The target was a peptidoglycan peptidase from Nautilia, possibly a single domain of the full protein. The site addressed by the binder combined a largely hydrophobic helical stretch, neighbouring loops and a strand region bearing aromatic and basic side chains.

Target sequence: MESKYKKIILPFLFFLLHANPTLKTGDIILRKEKNLLSDMFSQIDPCGYSHAGIIVIKDKIPYVLNIEYETTGKNLKLIKMKNFLSSTSKYIILSPNFKLDNKKLQNIINSIQKENIKFDIELSLNNKKLYCTELVDYIYYKLIHKHIYAYLYDFRNKKIITVKSLLKSKYFFKIK

Starting design, a 66-residue minibinder: NYRELIRALEEYLRKSTDREDARILRVMIRALRNDDLTPSEFDFMVRFFRALMADEDDDEFERFFA

Structure prediction before any mutation:
């Protein structure tokens, strides 16, 4: 009896381990969250997701660097991936299809964390105020001097980076 | 109590010819009616709506959010 369960459980666990790709710093994570900001942004160029962040691996643990609106405290946050996903099970992970300069990327991330970057309510391309998708593109632009979004979306005479534009980027492929 | 704000948003919704704007306004109105906004969510909604309406020459609306 005990031998039977080990024979079944071990192959299944081995399959799960090989079915899950390794995450790395620079992978993009998109999620659907349940709050007012998510509900509002979901109405703009809809794709099923409403928030974006960048995965940062620290001591083999995946974190997410993201920016969220708060009237007090720090808008730019580095939180554990499991906490980032605690409000929903719907997410997707996108990995770059080009080689990353990992040291340069980490230096850019470290530099940005020292800045007091605020959430960009006005949806402008202002580098001192960012929204979630703009943060992702800003980091990659500093890294490779190319914008990684697929298009700029016209919203009331403003050009914005939507979550759909990241999802459709030619620089990334889905891994989860 | 958000009665007057809801009425203002409903007026803008009724005048709106843009379907995307209408969807966003309905989200705002529903959130206000349900009274389930955090202070940060309310502040965001106000600032976002002012930013959307920045090219509107509506002094009465600006006074409401002042």
């Amino acid at each position: 009896m005990e031998s039977k369960y080990k024979k079944i459980i071990l192959p299944f666990l081995f399959f799960l381990l090989h079915a899950n790709p390794t995450l790395k710093t620079g992978d993009i994570i998109l999620r659907k969250e349940k709050n007012l900001l998510s509900d509002m942004f979901s109405q703009i160029d809809p794709c099923g997701y409403s928030h974006a962040g960048i995965i940062v691996i620290k001591d083999k643990i995946p974190y997410v660097l993201n920016i969220e609106y708060e009237t007090t405290g720090k808008n730019l946050k580095l939180i554990k991936m499991k906490n980032f996903l605690s409000s929903t099970s719907k997410y997707i992970i996108l990995s770059p299809n080009f080689k990353l300069d990992n040291k340069k990327l980490q230096n850019i991330i470290n530099s940005i964390q020292k800045e007091n970057i605020k959430f960009d309510i006005e949806l402008s391309l202002n580098n001192k105020k960012l929204y979630c998708t703009e943060l992702v593109d800003y980091i990659y632009y500093k890294l490779i001097h190319k914008h990684i979004y697929a298009y700029l979306y016209d919203f009331r005479n403003k050009k914005i980076i939507t979550v759909k534009s990241l999802l459709k980027s030619k620089y990334f492929f889905k891994i989860k | 109590n958000y009665r007057e704000l809801i009425r203002a948003l409903e007026e803008y919704l009724r005048k709106s010819t843009d379907r995307e704007d209408a969807r966003i306004l309905r989200v705002m109105i529903r959130a206000l009616r349900n009274d389930d906004l955090t202070p940060s969510e309310f502040d965001f909604m106000v600032r976002f709506f002012r930013a959307l309406m920045a090219d509107e020459d509506d002094d009465e609306f600006e006074r409401f959010f002042a």

Binder helices 2 and 3 lay across target Leu36, Met40, Ile121 and Phe155 and made polar contacts with target residues including Tyr69, Tyr153 and Arg156. Each mutant was built from the best design so far, termed the template, and compared with it. All structures and effects of replacements were obtained by computation, and none was measured experimentally.

## Mutant 1: V27I/E41L/F48I/L52A

With V27I/E41L/F48I/L52A, the modelled interface deteriorated, and the binder could not be placed reliably. In the template, binder Phe48 and Leu52 both rested against target Phe155, while binder Val27 and Glu41 met the target's helical stretch. Shrinking the first two may have removed useful hydrophobic surface, although no replacement was tested separately.

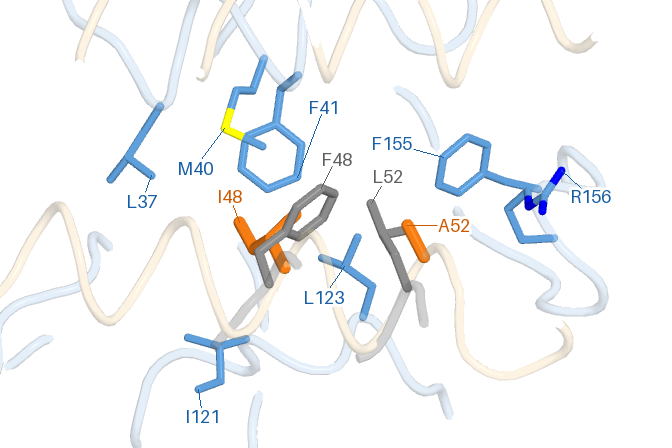
F48I and L52A near target Met40, Phe155 and Arg156, with old side chains in gray, new ones in orange and target residues in blue. These views use one predicted model apiece and draw its polar contacts as dashes; the description keeps to bonds found in a majority of the models.

## Mutant 2: I24M/V27A/R30N/E56R

I24M/V27A/R30N/E56R left the modelled interface essentially unchanged, and the template was retained. Binder Met24 still met target Ile44 and Phe155, and binder Ala27 still met target Met40, but both lost target Gln43. Binder Arg56 exchanged a salt bridge to target Arg156 for a like-charge approach. The preserved hydrophobic contacts may have been enough to sustain the interface.

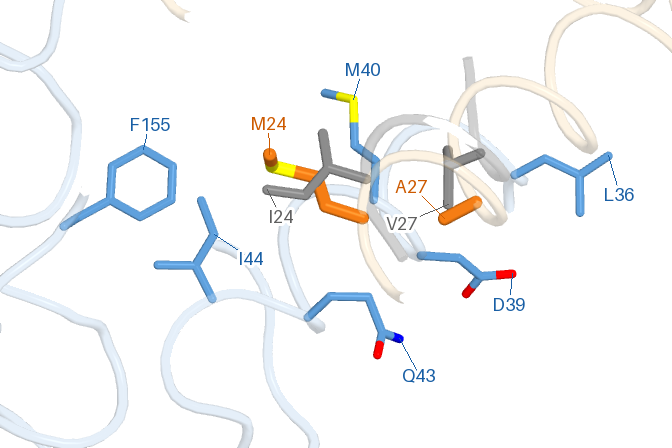
I24M and V27A beside target Met40, Gln43, Ile44 and Phe155.

## Mutant 3: E20Y

The single replacement E20Y caused the modelled interface to deteriorate. Binder Glu20 had formed a hydrogen bond to target Tyr153 and lain against its ring and that of target Phe155. The mutant had no dependable pose, so poor accommodation of another bulky ring remained only a possible explanation.

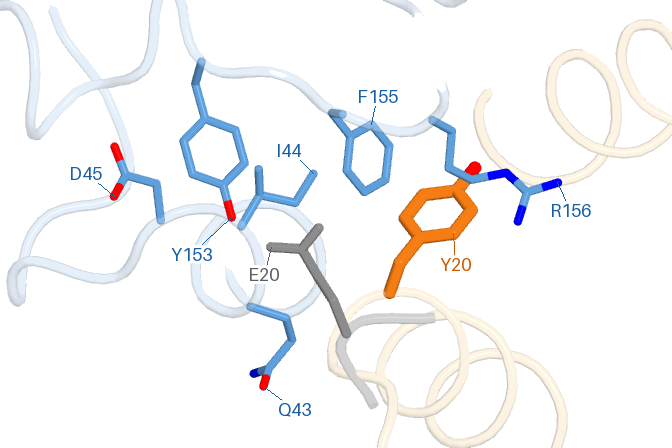
E20Y laid onto the template's pose, near target Tyr153 and Phe155.

## Mutant 4: D21E

D21E improved the modelled interface greatly, and this mutant became the template. Binder Glu21 kept the salt bridge to target Arg156, though not the aspartate's packing against it. Elsewhere, binder Ile24 reached target Met40 and binder Arg47 formed a hydrogen bond to target Tyr69, while some packing on target Leu123 and Phe155 was lost. The extra methylene probably let the charges pair while the helices settled more favourably.

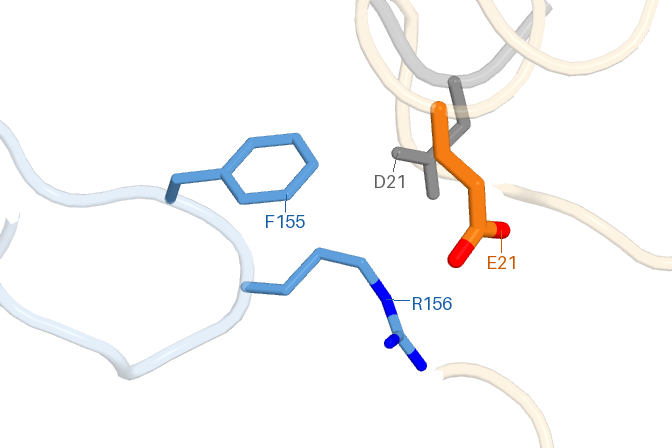
D21E next to target Phe155 and Arg156.

## Mutant 5: Y12L/I24E/M28T/D55F

The modelled interface deteriorated sharply with Y12L/I24E/M28T/D55F, and the binder's position became uncertain. Binder Ile24 had sat among target Met40, Gln43, Ile44 and Phe155, with binder Met28 also covering that methionine. Burying a carboxylate in such nonpolar surroundings is costly and was a plausible cause, though the other replacements may have contributed.

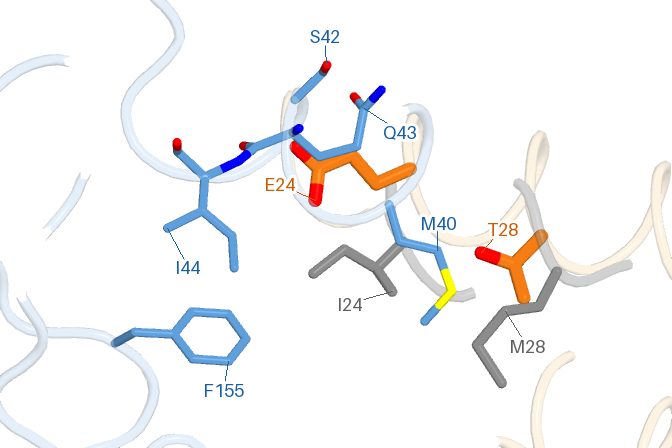
I24E and M28T laid onto the template's pose, with target Met40, Ile44 and Phe155.

## Mutant 6: D43N

D43N produced a large deterioration of the modelled interface. Binder Asn43 preserved the hydrogen bond to target Tyr69 but no longer packed against that residue or target Thr71. Contacts from binder Ile24, Leu37 and Glu41 to the target's helical stretch were also lost. Because the amide is nearly the size of the carboxylate, altered charge or hydrogen bonding may have shifted the binder.

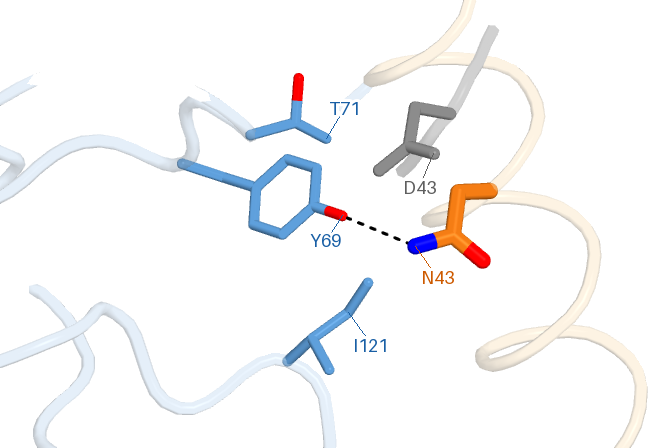
D43N beside target Tyr69, Thr71 and Ile121.

## Mutant 7: E20H

After E20H, the modelled interface deteriorated severely. Binder Glu20 had hydrogen-bonded to target Tyr153 and the backbone of target Asp45, whereas no trustworthy arrangement emerged with histidine. Together with E20Y, this suggested that rigid rings fitted the position poorly.

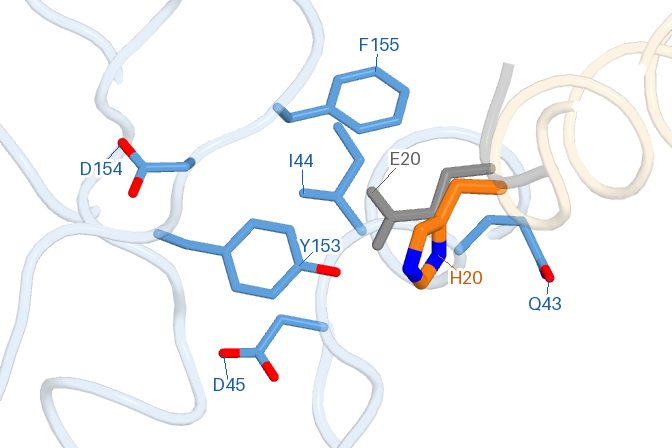
E20H near target Asp45, Tyr153 and Phe155.

## Mutant 8: S40D/A51I/L52V/D55E

Combining S40D/A51I/L52V/D55E made the modelled interface deteriorate greatly. Binder Asp40 added contacts with target Thr71, and binder Ile51 lodged against target Glu122, Leu123, Phe155 and Lys158. However, binder Val52 kept only its backbone hydrogen bond to target Arg156, and binder Ile24 left target Met40 and Ile44. The local gains apparently came at the expense of established packing.

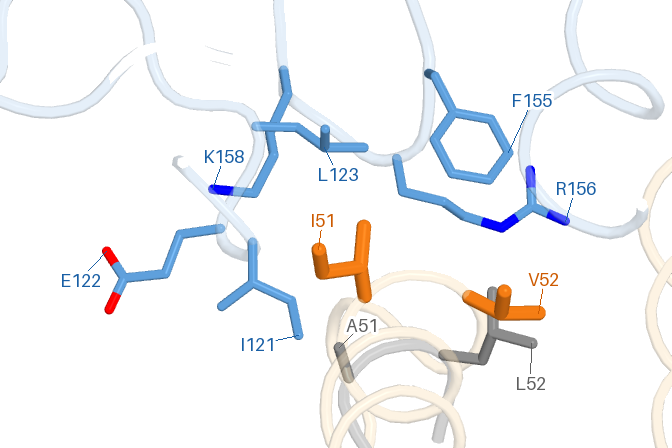
A51I and L52V near target Glu122, Phe155 and Arg156, with the old binder laid onto the new pose.

## Mutant 9: Y12E

A pronounced deterioration of the modelled interface followed Y12E. Binder Tyr12, in helix 1, had only grazed target Arg156, and the glutamate made no persistent contact, so direct interactions did not explain the result. Binder Ile24 lost target Met40 and binder Ser40 lost its hydrogen bond to target Thr71, perhaps because the tyrosine had helped position the binder's own helices.

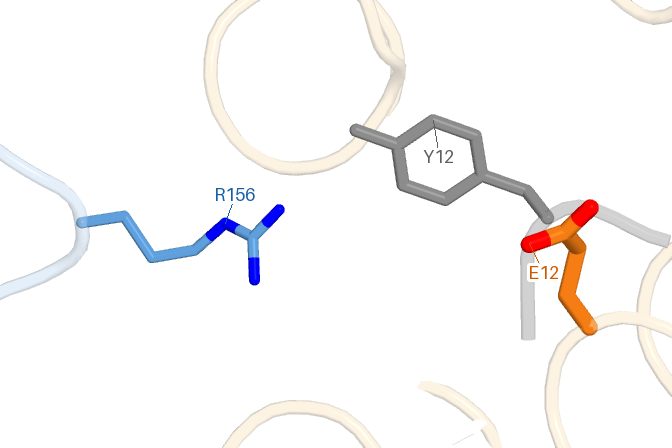
Y12E shown with target Arg156.

## Mutant 10: D18Y/D43N/F48L/E56Q

With D18Y/D43N/F48L/E56Q, the modelled interface deteriorated substantially. Binder Tyr18 reached target Phe155, but binder Leu48 and Ile24 both lost that ring. Binder Asn43 scarcely met target Tyr69, and binder Gln56 gave up the salt bridge to target Arg156. D43N had been damaging alone, so the cost of the other replacements was unclear.

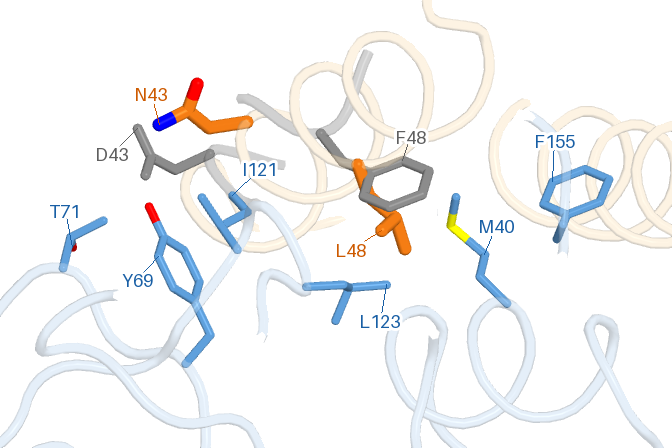
F48L and D43N among target Met40, Tyr69, Ile121 and Phe155.

## Mutant 11: E41I

E41I led the modelled interface to deteriorate steeply. Binder Ile41 still leaned on target Leu36 but could not reproduce the glutamate's hydrogen bond to its backbone. Packing rearranged elsewhere, and binder Ile24 parted from target Met40. The hydrogen bond may have held the start of binder helix 3 in register in a way that nonpolar contact could not.

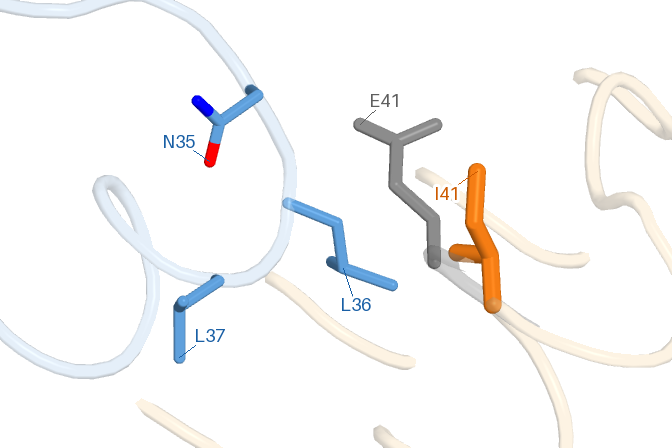
E41I beside target Asn35, Leu36 and Leu37.

## Mutant 12: E20K

The modelled interface held roughly steady with E20K, which was not carried forward. Binder Lys20 lost the hydrogen bond to the backbone of target Asp45 but retained the one to target Tyr153, along with packing on target Tyr153 and Phe155. A slender side chain with a polar tip thus seemed to matter more here than the sign of its charge.

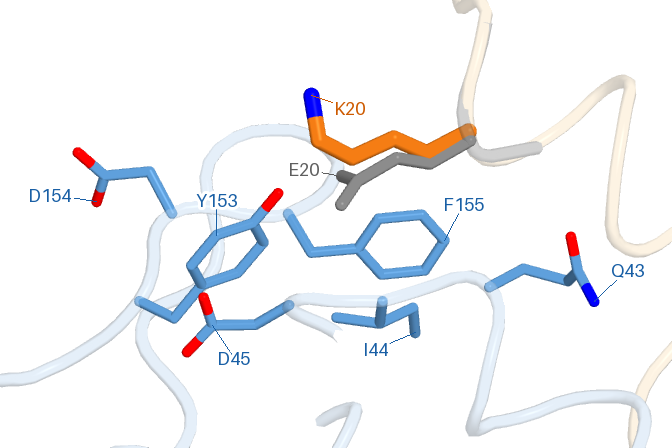
E20K near target Asp45, Tyr153 and Phe155.

## Mutant 13: L52I

On introduction of L52I, the modelled interface deteriorated greatly. Binder Leu52 had engaged target Arg156 through packing and a backbone hydrogen bond. Isoleucine instead met target Leu123 and Phe155, and the hydrogen bond passed to binder Met53. Binder Ser40 and Glu41 also lost their hydrogen bonds to the target, suggesting that branching nearer the backbone had displaced helix 3.

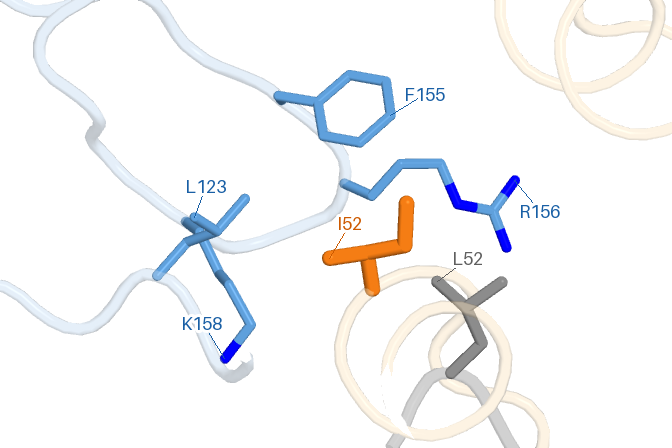
L52I among target Leu123, Phe155 and Arg156.

## Mutant 14: I24V/E41G/D55G/E56R

I24V/E41G/D55G/E56R brought a major deterioration of the modelled interface. Binder Val24 reached only target Gln43, leaving target Met40, Ile44 and Phe155, and binder Gly41 lost its hold on target Leu36. Binder Arg56 faced the like charge of target Arg156, but this had been tolerated in mutant 2, making the shortened side chains the likelier cause.

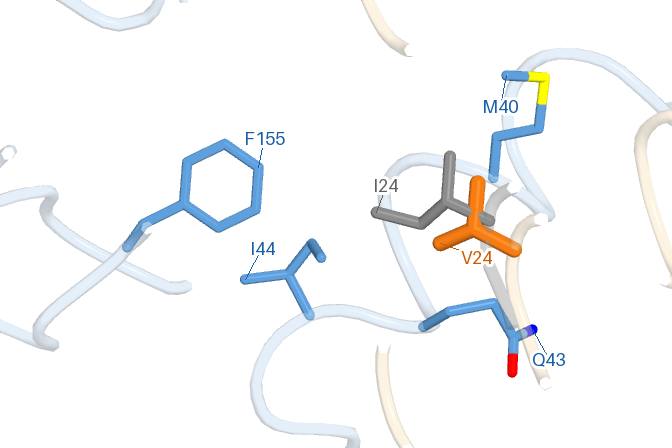
I24V facing target Met40, Gln43, Ile44 and Phe155.

## Mutant 15: E20D/A51Y/D55E/E56D

With E20D/A51Y/D55E/E56D, the modelled interface improved, and all four replacements entered the template. Where alanine had hardly reached the target, binder Tyr51 lay against target Glu122 and hydrogen-bonded to its backbone and to target Lys158. Binder Glu55 added a salt bridge to the same lysine. Binder Asp20 kept target Tyr153 and Phe155 while losing target Asp45, and binder Asp56 stayed paired with target Arg156. The new polar network probably supplied the gain, though no replacement was isolated.

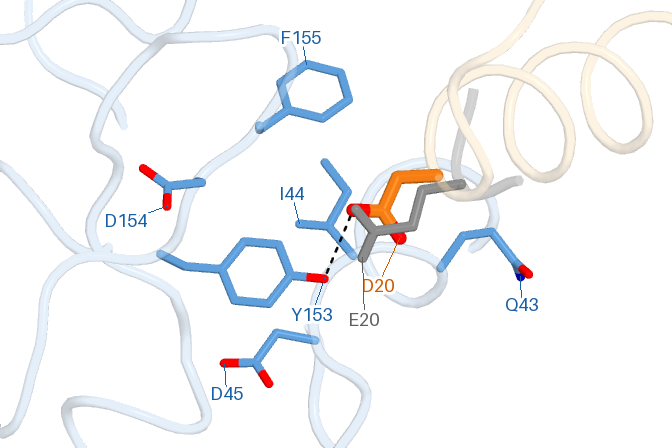
E20D near target Asp45, Tyr153 and Phe155.

## Mutant 16: E21D/M45A/Y51V/L52V

The modelled interface deteriorated strongly with E21D/M45A/Y51V/L52V. Binder Val51 lacked the tyrosine's hydrogen bonds, binder Glu55 lost target Lys158, and binder Ala45 only brushed target Leu36. Binder Val52 shifted its packing from target Arg156 to Phe155. Binder Asp21 kept its salt bridge but reversed an earlier favourable replacement, so several losses may have accumulated.

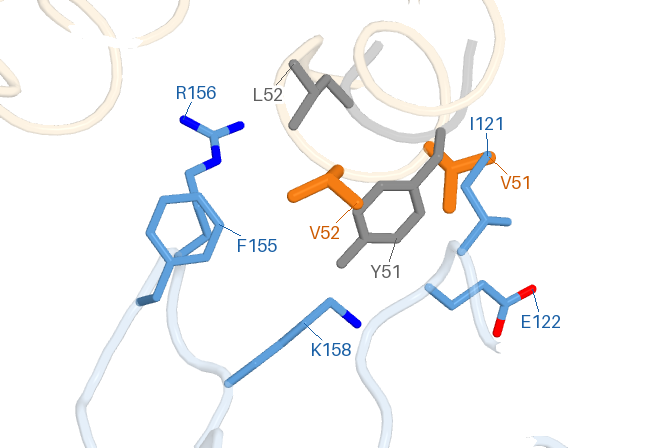
Y51V and L52V near target Glu122, Phe155, Arg156 and Lys158.

## Mutant 17: E21R/F44Y/Y51N/E55I

E21R/F44Y/Y51N/E55I caused the modelled interface to deteriorate severely. Binder Phe44 had nestled among target Leu37, Met40, Phe41, Tyr69, Phe119 and Ile121. Tyrosine retained only target Leu37 and Tyr69, possibly because its hydroxyl did not suit the nonpolar pocket. In addition, binder Arg21 put a positive charge beside target Arg156, and binder Asn51 and Ile55 no longer bonded to target Lys158.

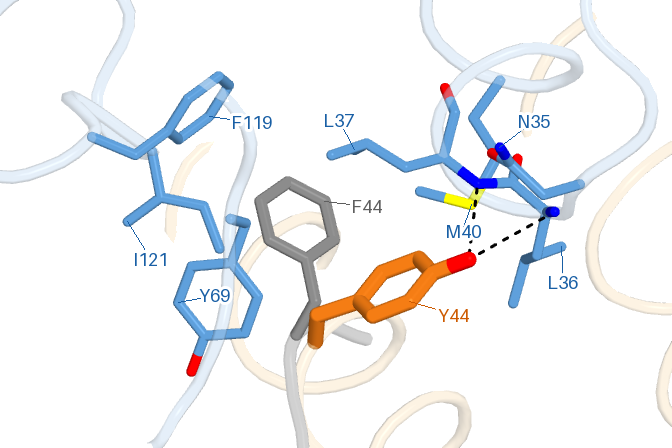
F44Y among target Leu37, Met40, Tyr69, Phe119 and Ile121.

## Final design and preferences of the site

The best design was mutant 15, which carried E20D/D21E/A51Y/D55E/E56D relative to the start. Its modelled interface was greatly improved over the starting one and was predicted with confidence.

Final sequence: NYRELIRALEEYLRKSTDRDEARILRVMIRALRNDDLTPSEFDFMVRFFRYLMAEDDDDEFERFFA

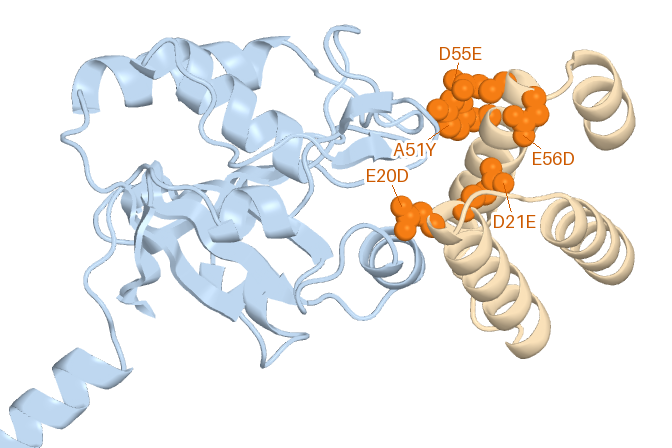
The final complex, with the target in pale blue, the binder in pale orange and side chains differing from the start as orange spheres.

The predictions favoured a hydrophobic centre in which binder Phe44 filled the pocket between target Leu37 and Ile121, while binder Ile24 and Phe48 covered target Met40 and Phe155. Methionine was tolerated at binder position 24 in one combination. Smaller or more polar residues at these three positions appeared only in mutants that deteriorated, always alongside other replacements.

Around this centre, the predictions favoured specific polar partners: binder Glu41 for the backbone of target Leu36, binder Asp43 for target Tyr69, and glutamate rather than aspartate at binder position 21 for target Arg156. An acid at binder position 56 also paired with that arginine but seemed less critical. Binder Tyr51 and Glu55, introduced together, engaged target Lys158, and binder position 20 accepted nonaromatic residues of either charge that could hydrogen-bond to target Tyr153. In the binder, the predictions argued against rings at position 20, isoleucine at 41, asparagine at 43, β-branched residues in place of Leu52 and glutamate in place of Tyr12.